Biochemist: What surface does this nanobody cover on its target, deoxyuridine 5'-triphosphate nucleotidohydrolase from saccharomyceta?

The target is: MSAAPESNNTTVSSPPAKRVKTAAAMEPIPLQVKKLSDKGRLPTRGSAFAAGYDIYAAHDTTIPARGKALVDTDISLAVPEGTYGRIAPRSGLASKHFIDTGAGVIDADYRGQVKVLLFNHAENDFEIKEGDRVAQLVLERIYTPEVVEVQELQESVRGAGGFGSTG

The starting nanobody is: QVQLVESGGGLVQAGGSLRLSCVVSGSVSRVIAMGWYRQAPGKQRELVAAILGNGRTLYVDSVKGRFTISKDNAKKTVYLQMNSLKPEDTADYFCNLVGQGGEDLDVWGQGTQVTVSS

Predicted starting complex, target first:
């Protein structure tokens, strides 16, 4: 005795149409963060319109007078594809304490600890405390098309006329 | 694994010039900064000049206009051109590299002595 398959004639459905995702329809890739210790803190934005995420020191760190230090964050990031992460200064550190930030770039495939290089231009040691904001992370969209060699370039309105002494 | 080898130090009269070189051996996935630091007897090591990964340069005020930091990526070398040397520039000069990644983040050379006689 075989069981007959049940069949219900419901509404006829069309096959799903192939769709080409547009930039507006693509799901946003989150900034994924892994804490590397209990002292790691998630990057945070100070407001809804903040361009960058605050990056926090995981440990007390002294930046020697007229010297430098690498500040641990005890986090690693997966920066969204199509972007890179830029480590940018916090204005309060620069303007009030003579602290420069080293230029840091976090490529989308970098998985090591995020560290913040700080230079202290003052004559006294500067103390970073665990939990202090030491930099901001700015995610910037990039466009990386294929490079194609050509023999000639089309002329433009500017042509070679914008060549300057600083160029 | 990353090593820095300095050269170019020596004895020079005030007003003279020296060019320090720092050759990088090994691989660093991304250099955040390279720089020169100096330490005079009885003093703390201090920044002299740095060149960041984006090309920006930093100088301590006492050397601005006299010293120039530069790099040659093909030779994996960082230079410090020191002009108009003064006795106050006498120190051990150390090359430093700060890289992105693992345990080779903050590497120092052994130093080269610069002595400026009056």
């Amino acid at each position: 005795m075989s069981a007959a398959p049940e069949s219900n004639n419901t509404t006829v459905s069309s096959p799903p149409a192939k769709r080409v995702k547009t930039a507006a329809a693509m799901e946003p890739i989150p900034l994924q963060v892994k804490k590397l210790s209990d002292k790691g803190r998630l990057p945070t934005r100070g407001s809804a319109f903040a361009a960058g995420y605050d990056i926090y020191a995981a440990h007390d760190t002294t930046i020697p007078a007229r010297g430098k230090a690498l500040v641990d964050t005890d986090i690693s990031l997966a920066v969204p594809e199509g972007t890179y992460g830029r480590i940018a200064p916090r204005s309060g550190l620069a303007s009030k304490h003579f602290i420069d930030t080293g230029a840091g770039v976090i490529d989308a495939d970098y998985r090591g600890q995020v560290k913040v290089l700080l230079f202290n231009h003052a004559e006294n040691d500067f103390e970073i405390k665990e939990g202090d904001r030491v930099a901001q992370l700015v995610l910037e969209r990039i466009y990386t098309p294929e490079v194609v060699e050509v023999q000639e370039l089309q002329e433009s309105v500017r042509g070679a006329g914008g060549f300057g002494s600083t160029g | 694994q990353v090593q820095l080898v300095e050269s170019g130090g020596g004895l020079v009269q005030a007003g003279g010039s020296l060019r320090l070189s720092c050759v990088v051996s090994g691989s660093v996935s991304r250099v955040i900064a390279m720089g020169w630091y100096r330490q005079a007897p009885g003093k703390q090591r201090e920044l002299v000049a740095a060149i960041l990964g984006n090309g920006r340069t930093l100088y301590v005020d006492s050397v601005k206009g006299r010293f120039t930091i530069s790099k040659d990526n093909a030779k994996k070398t960082v230079y410090l051109q020191m002009n108009s040397l003064k006795p106050e520039d006498t120190a051990d000069y150390f090359c430093n590299l700060v890289g992105q990644g693992g345990e080779d983040l903050d590497v120092w050379g052994q130093g080269t002595q610069v002595t400026v006689s009056s």

Structural biologist: It covers strands carrying target K68, L70, D100, K115, L117 and F119, and loop residues including G102 to D107 and Y110. Nanobody numbering is sequential along the chain. Every structure here is a computed model, and every outcome a prediction rather than a measurement.

Biochemist: With the starting design as the current lead, what does L52Y+N54P do in CDR2?

Structural biologist: It is predicted to weaken binding greatly. In the lead, L52 rests against target G102, A103 and F119, and N54 against A103. The mutant cannot be placed reliably, and neither replacement can be blamed alone.

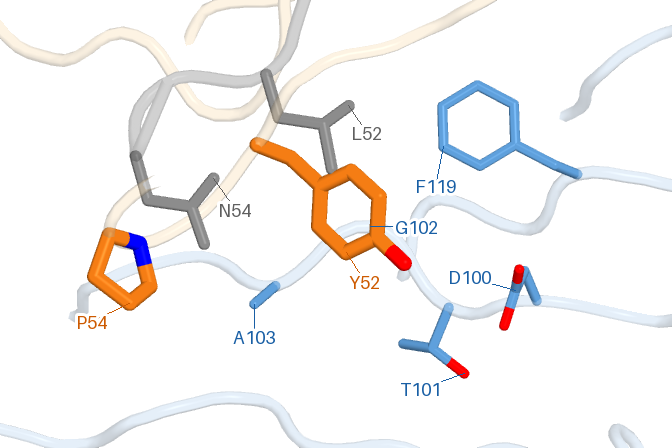
L52Y+N54P near target G102, A103 and F119, with old side chains gray, new ones orange and target residues blue. Each close-up shows one of several predicted models, with close polar atoms joined by dashes; the discussion ignores those that don't recur across predictions.

Biochemist: And L52W by itself?

Structural biologist: That is expected to hurt badly. No dependable pose emerges, but tryptophan may be too bulky for the space leucine fills between the target's loop and F119.

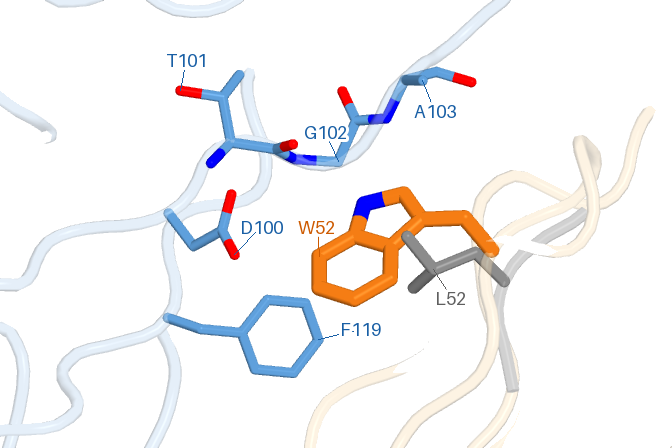
L52W beside target G102, A103 and F119.

Biochemist: What about L52F+G101T, spanning CDR2 and CDR3?

Structural biologist: The pair is predicted to diminish binding sharply, leaving the pose uncertain. The backbone of binder G101 normally hydrogen-bonds to target Y110. Threonine might distort that loop, or the ring at 52 might crowd the target.

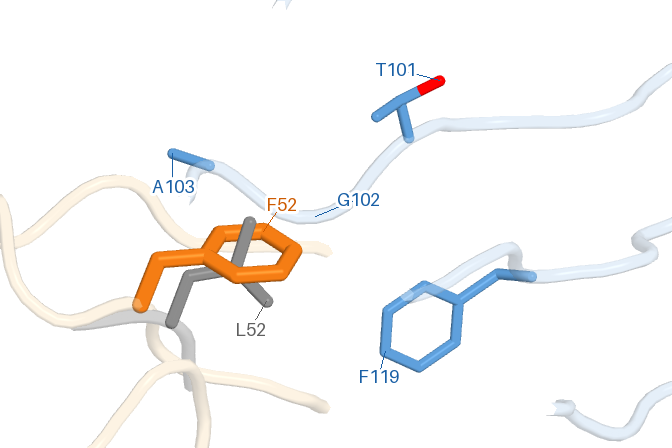
L52F with target T101, G102, A103 and F119.

Biochemist: How does L105D+D106Q fare in CDR3?

Structural biologist: It is predicted to weaken binding severely. The lead's L105 lies against target K115, and its D106 forms a salt bridge with target K68. Giving up either could be costly, though the mutant's own contacts are unresolved.

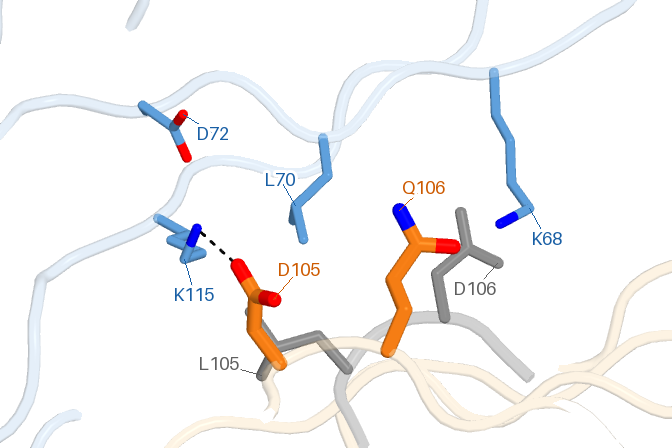
L105D+D106Q near target K68, L70 and K115.

Biochemist: And G99A+Q100R in the same loop?

Structural biologist: Predicted binding is about unchanged, so the lead stays. Position 99 makes no steady contact either way. Like glutamine, R100 hydrogen-bonds to the target's V105 backbone and touches Y110. It also reaches target I106 and the K115 backbone, without evident benefit.

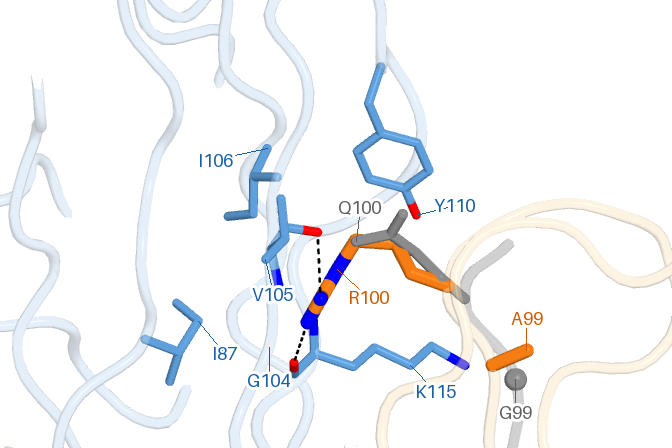
G99A+Q100R with target V105, I106, Y110 and K115.

Biochemist: What does D104F do, also in CDR3?

Structural biologist: It is predicted to strengthen binding, and this mutant becomes the current lead. Aspartate has no steady partner, whereas phenylalanine nestles against target L70, Y110, V114 and K115. Covering that largely nonpolar patch plausibly outweighs the lost contact between binder I32 and target L117.

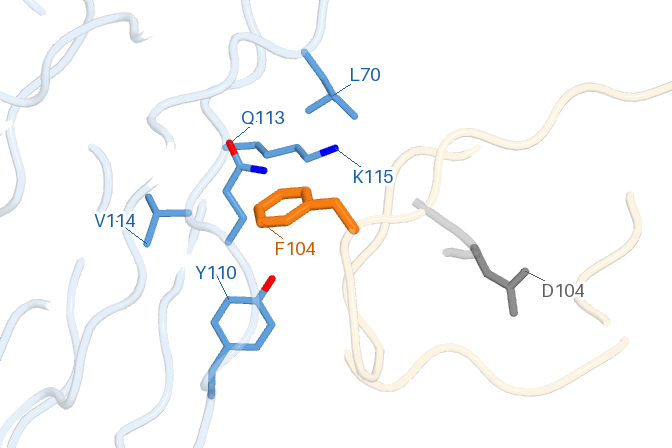
D104F near target L70, Y110, V114 and K115, with the old binder laid onto the new pose.

Biochemist: Building on that, what about L52M+F104L?

Structural biologist: This is expected to hurt considerably. M52 keeps leucine's contacts with target G102 and F119, while L104 retains target L70 and K115 but loses Y110 and V114. That suggests the ring matters, although methionine may share the blame.

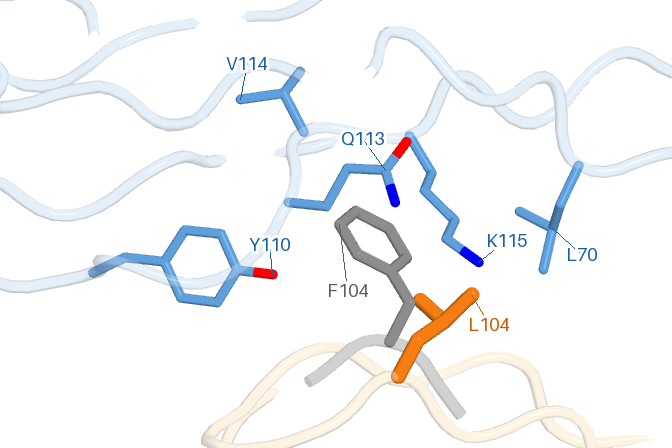
F104L beside target L70, Y110, V114 and K115.

Biochemist: And R56I+F104P?

Structural biologist: Together they are predicted to diminish binding greatly, with no trustworthy pose. In CDR2, isoleucine cannot reproduce R56's salt bridge to target D100, and in CDR3, proline removes the aromatic ring. Either could be responsible.

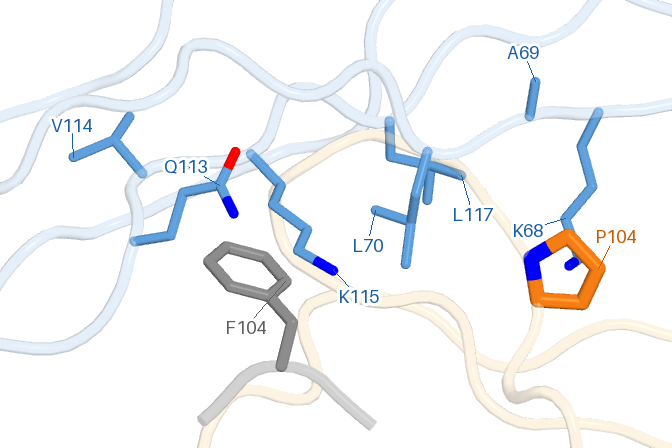
F104P laid onto the earlier design's pose, near target L70, V114 and K115.

Biochemist: What happens with Q100K?

Structural biologist: Lysine is predicted to weaken binding markedly. Yet it keeps the hydrogen bond to the target's V105 backbone and the contact with Y110. Elsewhere, binder L52 gains target A103, and binder L58 loses target H121. These shifts don't explain so large a drop, and charge alone seems insufficient, since arginine is tolerated alongside G99A.

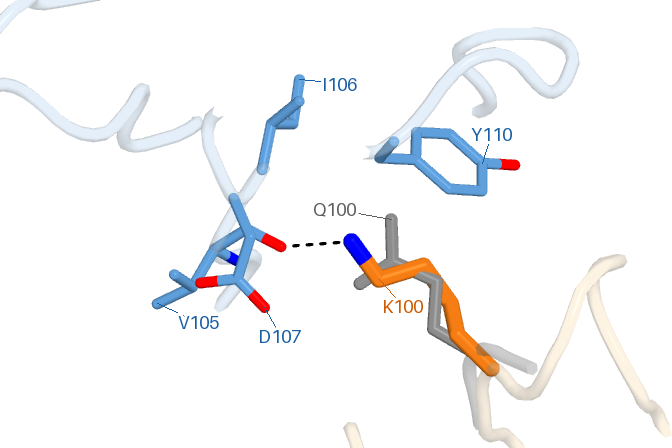
Q100K with target V105, I106, D107 and Y110.

Biochemist: Over in CDR1, how about R30Q?

Structural biologist: It is expected to make little difference, and the lead keeps arginine. R30 leans on target V105 and forms a salt bridge with D107. Glutamine gives up the bridge but still touches V105 and hydrogen-bonds to its backbone, which may compensate.

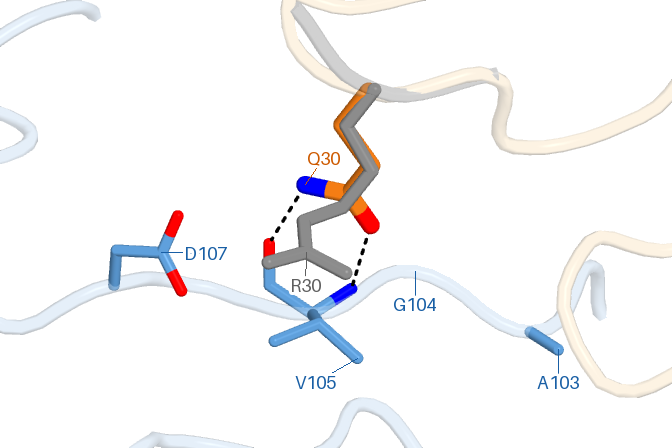
R30Q near target G104, V105 and D107.

Biochemist: And R30A?

Structural biologist: That replacement is predicted to diminish binding. Alanine holds neither target V105 nor D107. Taken with glutamine, this suggests that position 30 needs enough length to engage the target's loop, but not necessarily a charge.

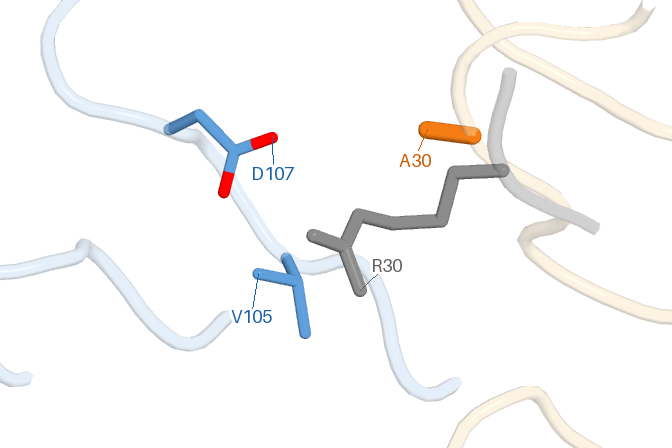
R30A beside target V105 and D107.

Biochemist: What does F104P do alone?

Structural biologist: It is expected to hurt severely, even with binder R56 intact. The ring that meets target L70, Y110, V114 and K115 is gone, and no reliable pose remains. Since the starting design docks without that ring, proline probably also distorts CDR3.

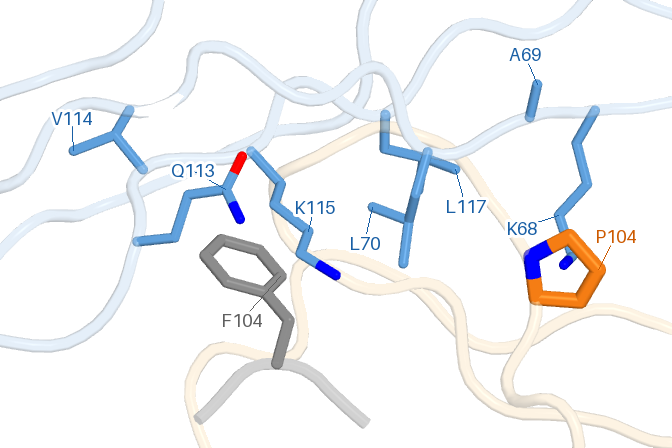
F104P overlaid on the earlier design's pose, with target K68, L70 and K115.

Biochemist: How about F104Y?

Structural biologist: Binding is predicted to stay about level, so phenylalanine remains. Tyrosine covers the same patch and adds a hydrogen bond to the target's K115 backbone. The shared aromatic ring seems to be what counts.

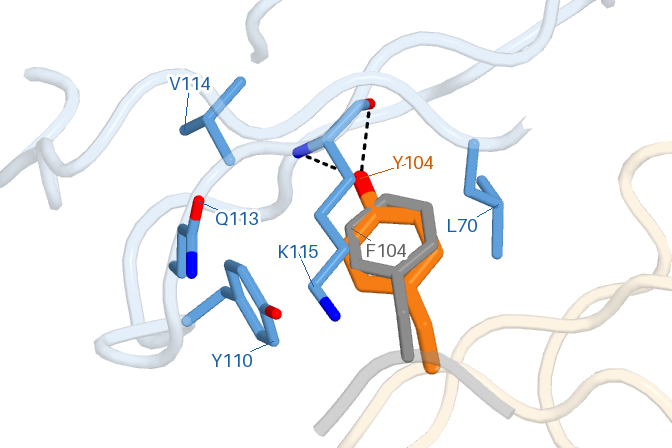
F104Y with target L70, Y110, V114 and K115.

Biochemist: What comes of R30K+R56W?

Structural biologist: The combination is predicted to weaken binding substantially. K30 keeps the salt bridge to target D107 but loses V105, while W56 loses the bridge to target D100 and finds no steady substitute. The two losses cannot be separated here.

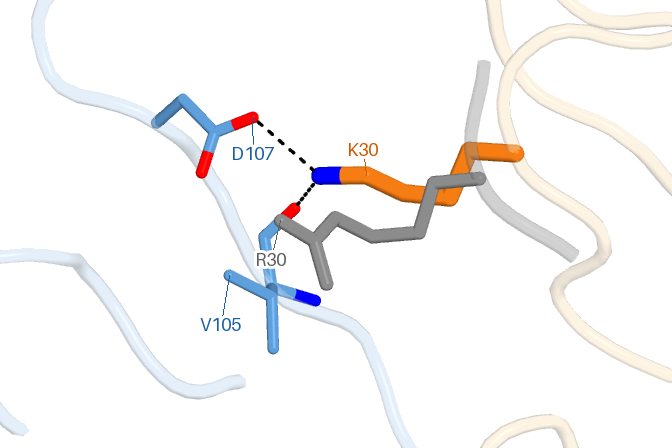
R30K near target V105 and D107.

Biochemist: And V98W in CDR3?

Structural biologist: Tryptophan is expected to hurt greatly. The lead's valine sits among target K68, L70 and L117. The mutant's placement is uncertain, but so large a ring probably overfills that space.

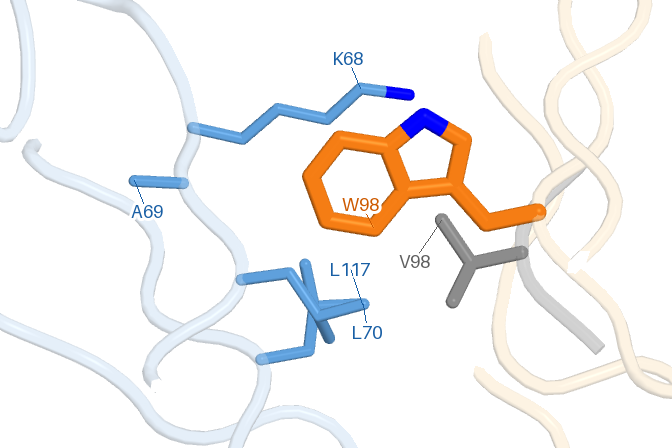
V98W beside target K68, L70 and L117.

Biochemist: What about L58I+N96T?

Structural biologist: They are predicted to diminish binding sharply. In the lead, L58 of CDR2 touches target D100, F119 and H121, while N96 of CDR3 only grazes target K68. Both replacements branch close to the backbone, which might disturb the fit, but without a credible pose the cause stays open.

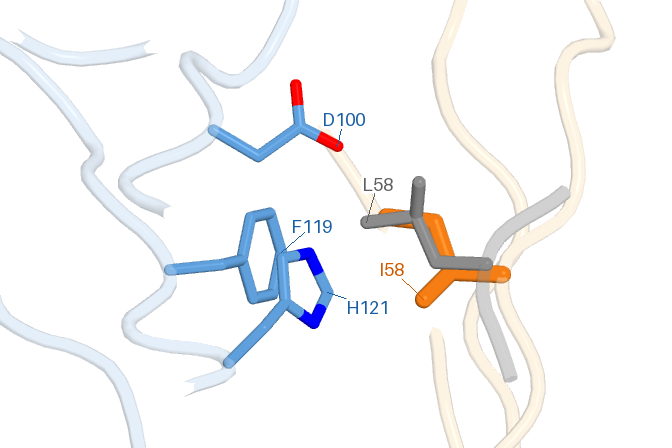
L58I with target D100, F119 and H121.

Biochemist: How does N96E fare?

Structural biologist: It is predicted to weaken binding drastically. Asparagine just brushes target K68, and although glutamate could in principle pair with that lysine, no convincing complex results. So slight an original contact doesn't explain the loss.

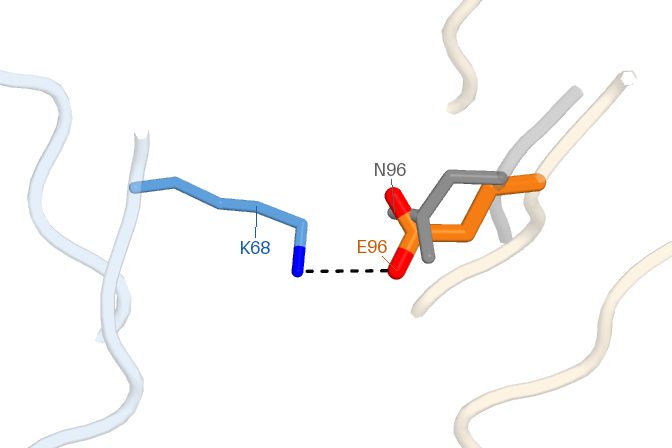
N96E beside target K68.

Biochemist: And V31I+Q100Y, in CDR1 and CDR3?

Structural biologist: This pair is predicted to boost binding greatly, making the mutant the current lead. Y100 keeps glutamine's links to the target's V105 backbone and Y110. It also presses against target V105 and I106 and hydrogen-bonds to both the backbone and side chain of D107. Binder position 31 has no steady contact before or after. Tyrosine is thus the likelier contributor, but no mutant isolates it.

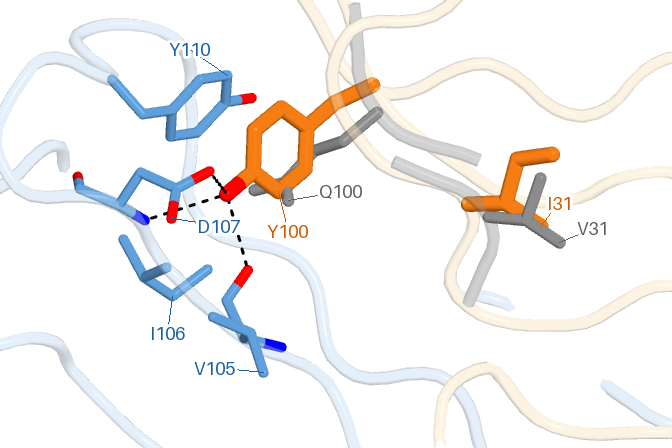
V31I+Q100Y with target V105, I106, D107 and Y110.

Biochemist: Which design comes out best overall?

Structural biologist: The one carrying V31I+Q100Y+D104F, which has a confidently modelled interface and is predicted to bind far better than the start.

Its sequence is: QVQLVESGGGLVQAGGSLRLSCVVSGSVSRIIAMGWYRQAPGKQRELVAAILGNGRTLYVDSVKGRFTISKDNAKKTVYLQMNSLKPEDTADYFCNLVGYGGEFLDVWGQGTQVTVSS

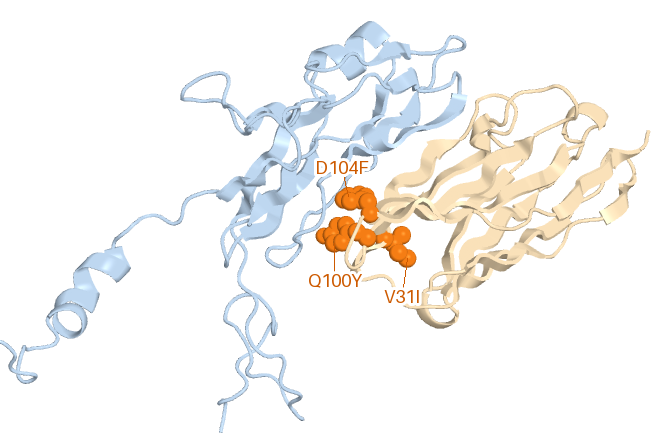
The whole final complex, with the target pale blue, the binder pale orange and side chains that differ from the start as orange spheres.

Biochemist: So what does this target want from a binder?

Structural biologist: The predictions favor aromatic rings in CDR3: phenylalanine or tyrosine at 104 against target L70, Y110, V114 and K115, and tyrosine at 100, accompanied by I31, along target V105 to D107. At binder position 30, they favor a long polar side chain that reaches target V105.

They also favor keeping the binder's aliphatic L52 and L58 against target F119, its compact V98 by target L70 and L117, and the salt bridges from R56 to target D100 and D106 to target K68, though the evidence for 56, 58 and 106 comes only from paired replacements. Framework residues Y37, E46, L47 and W108 hold target R66 and K68, but remain untested. The predictions argue against bulky rings at binder positions 52 and 98, proline at 104, lysine at 100, glutamate at 96 and alanine at 30.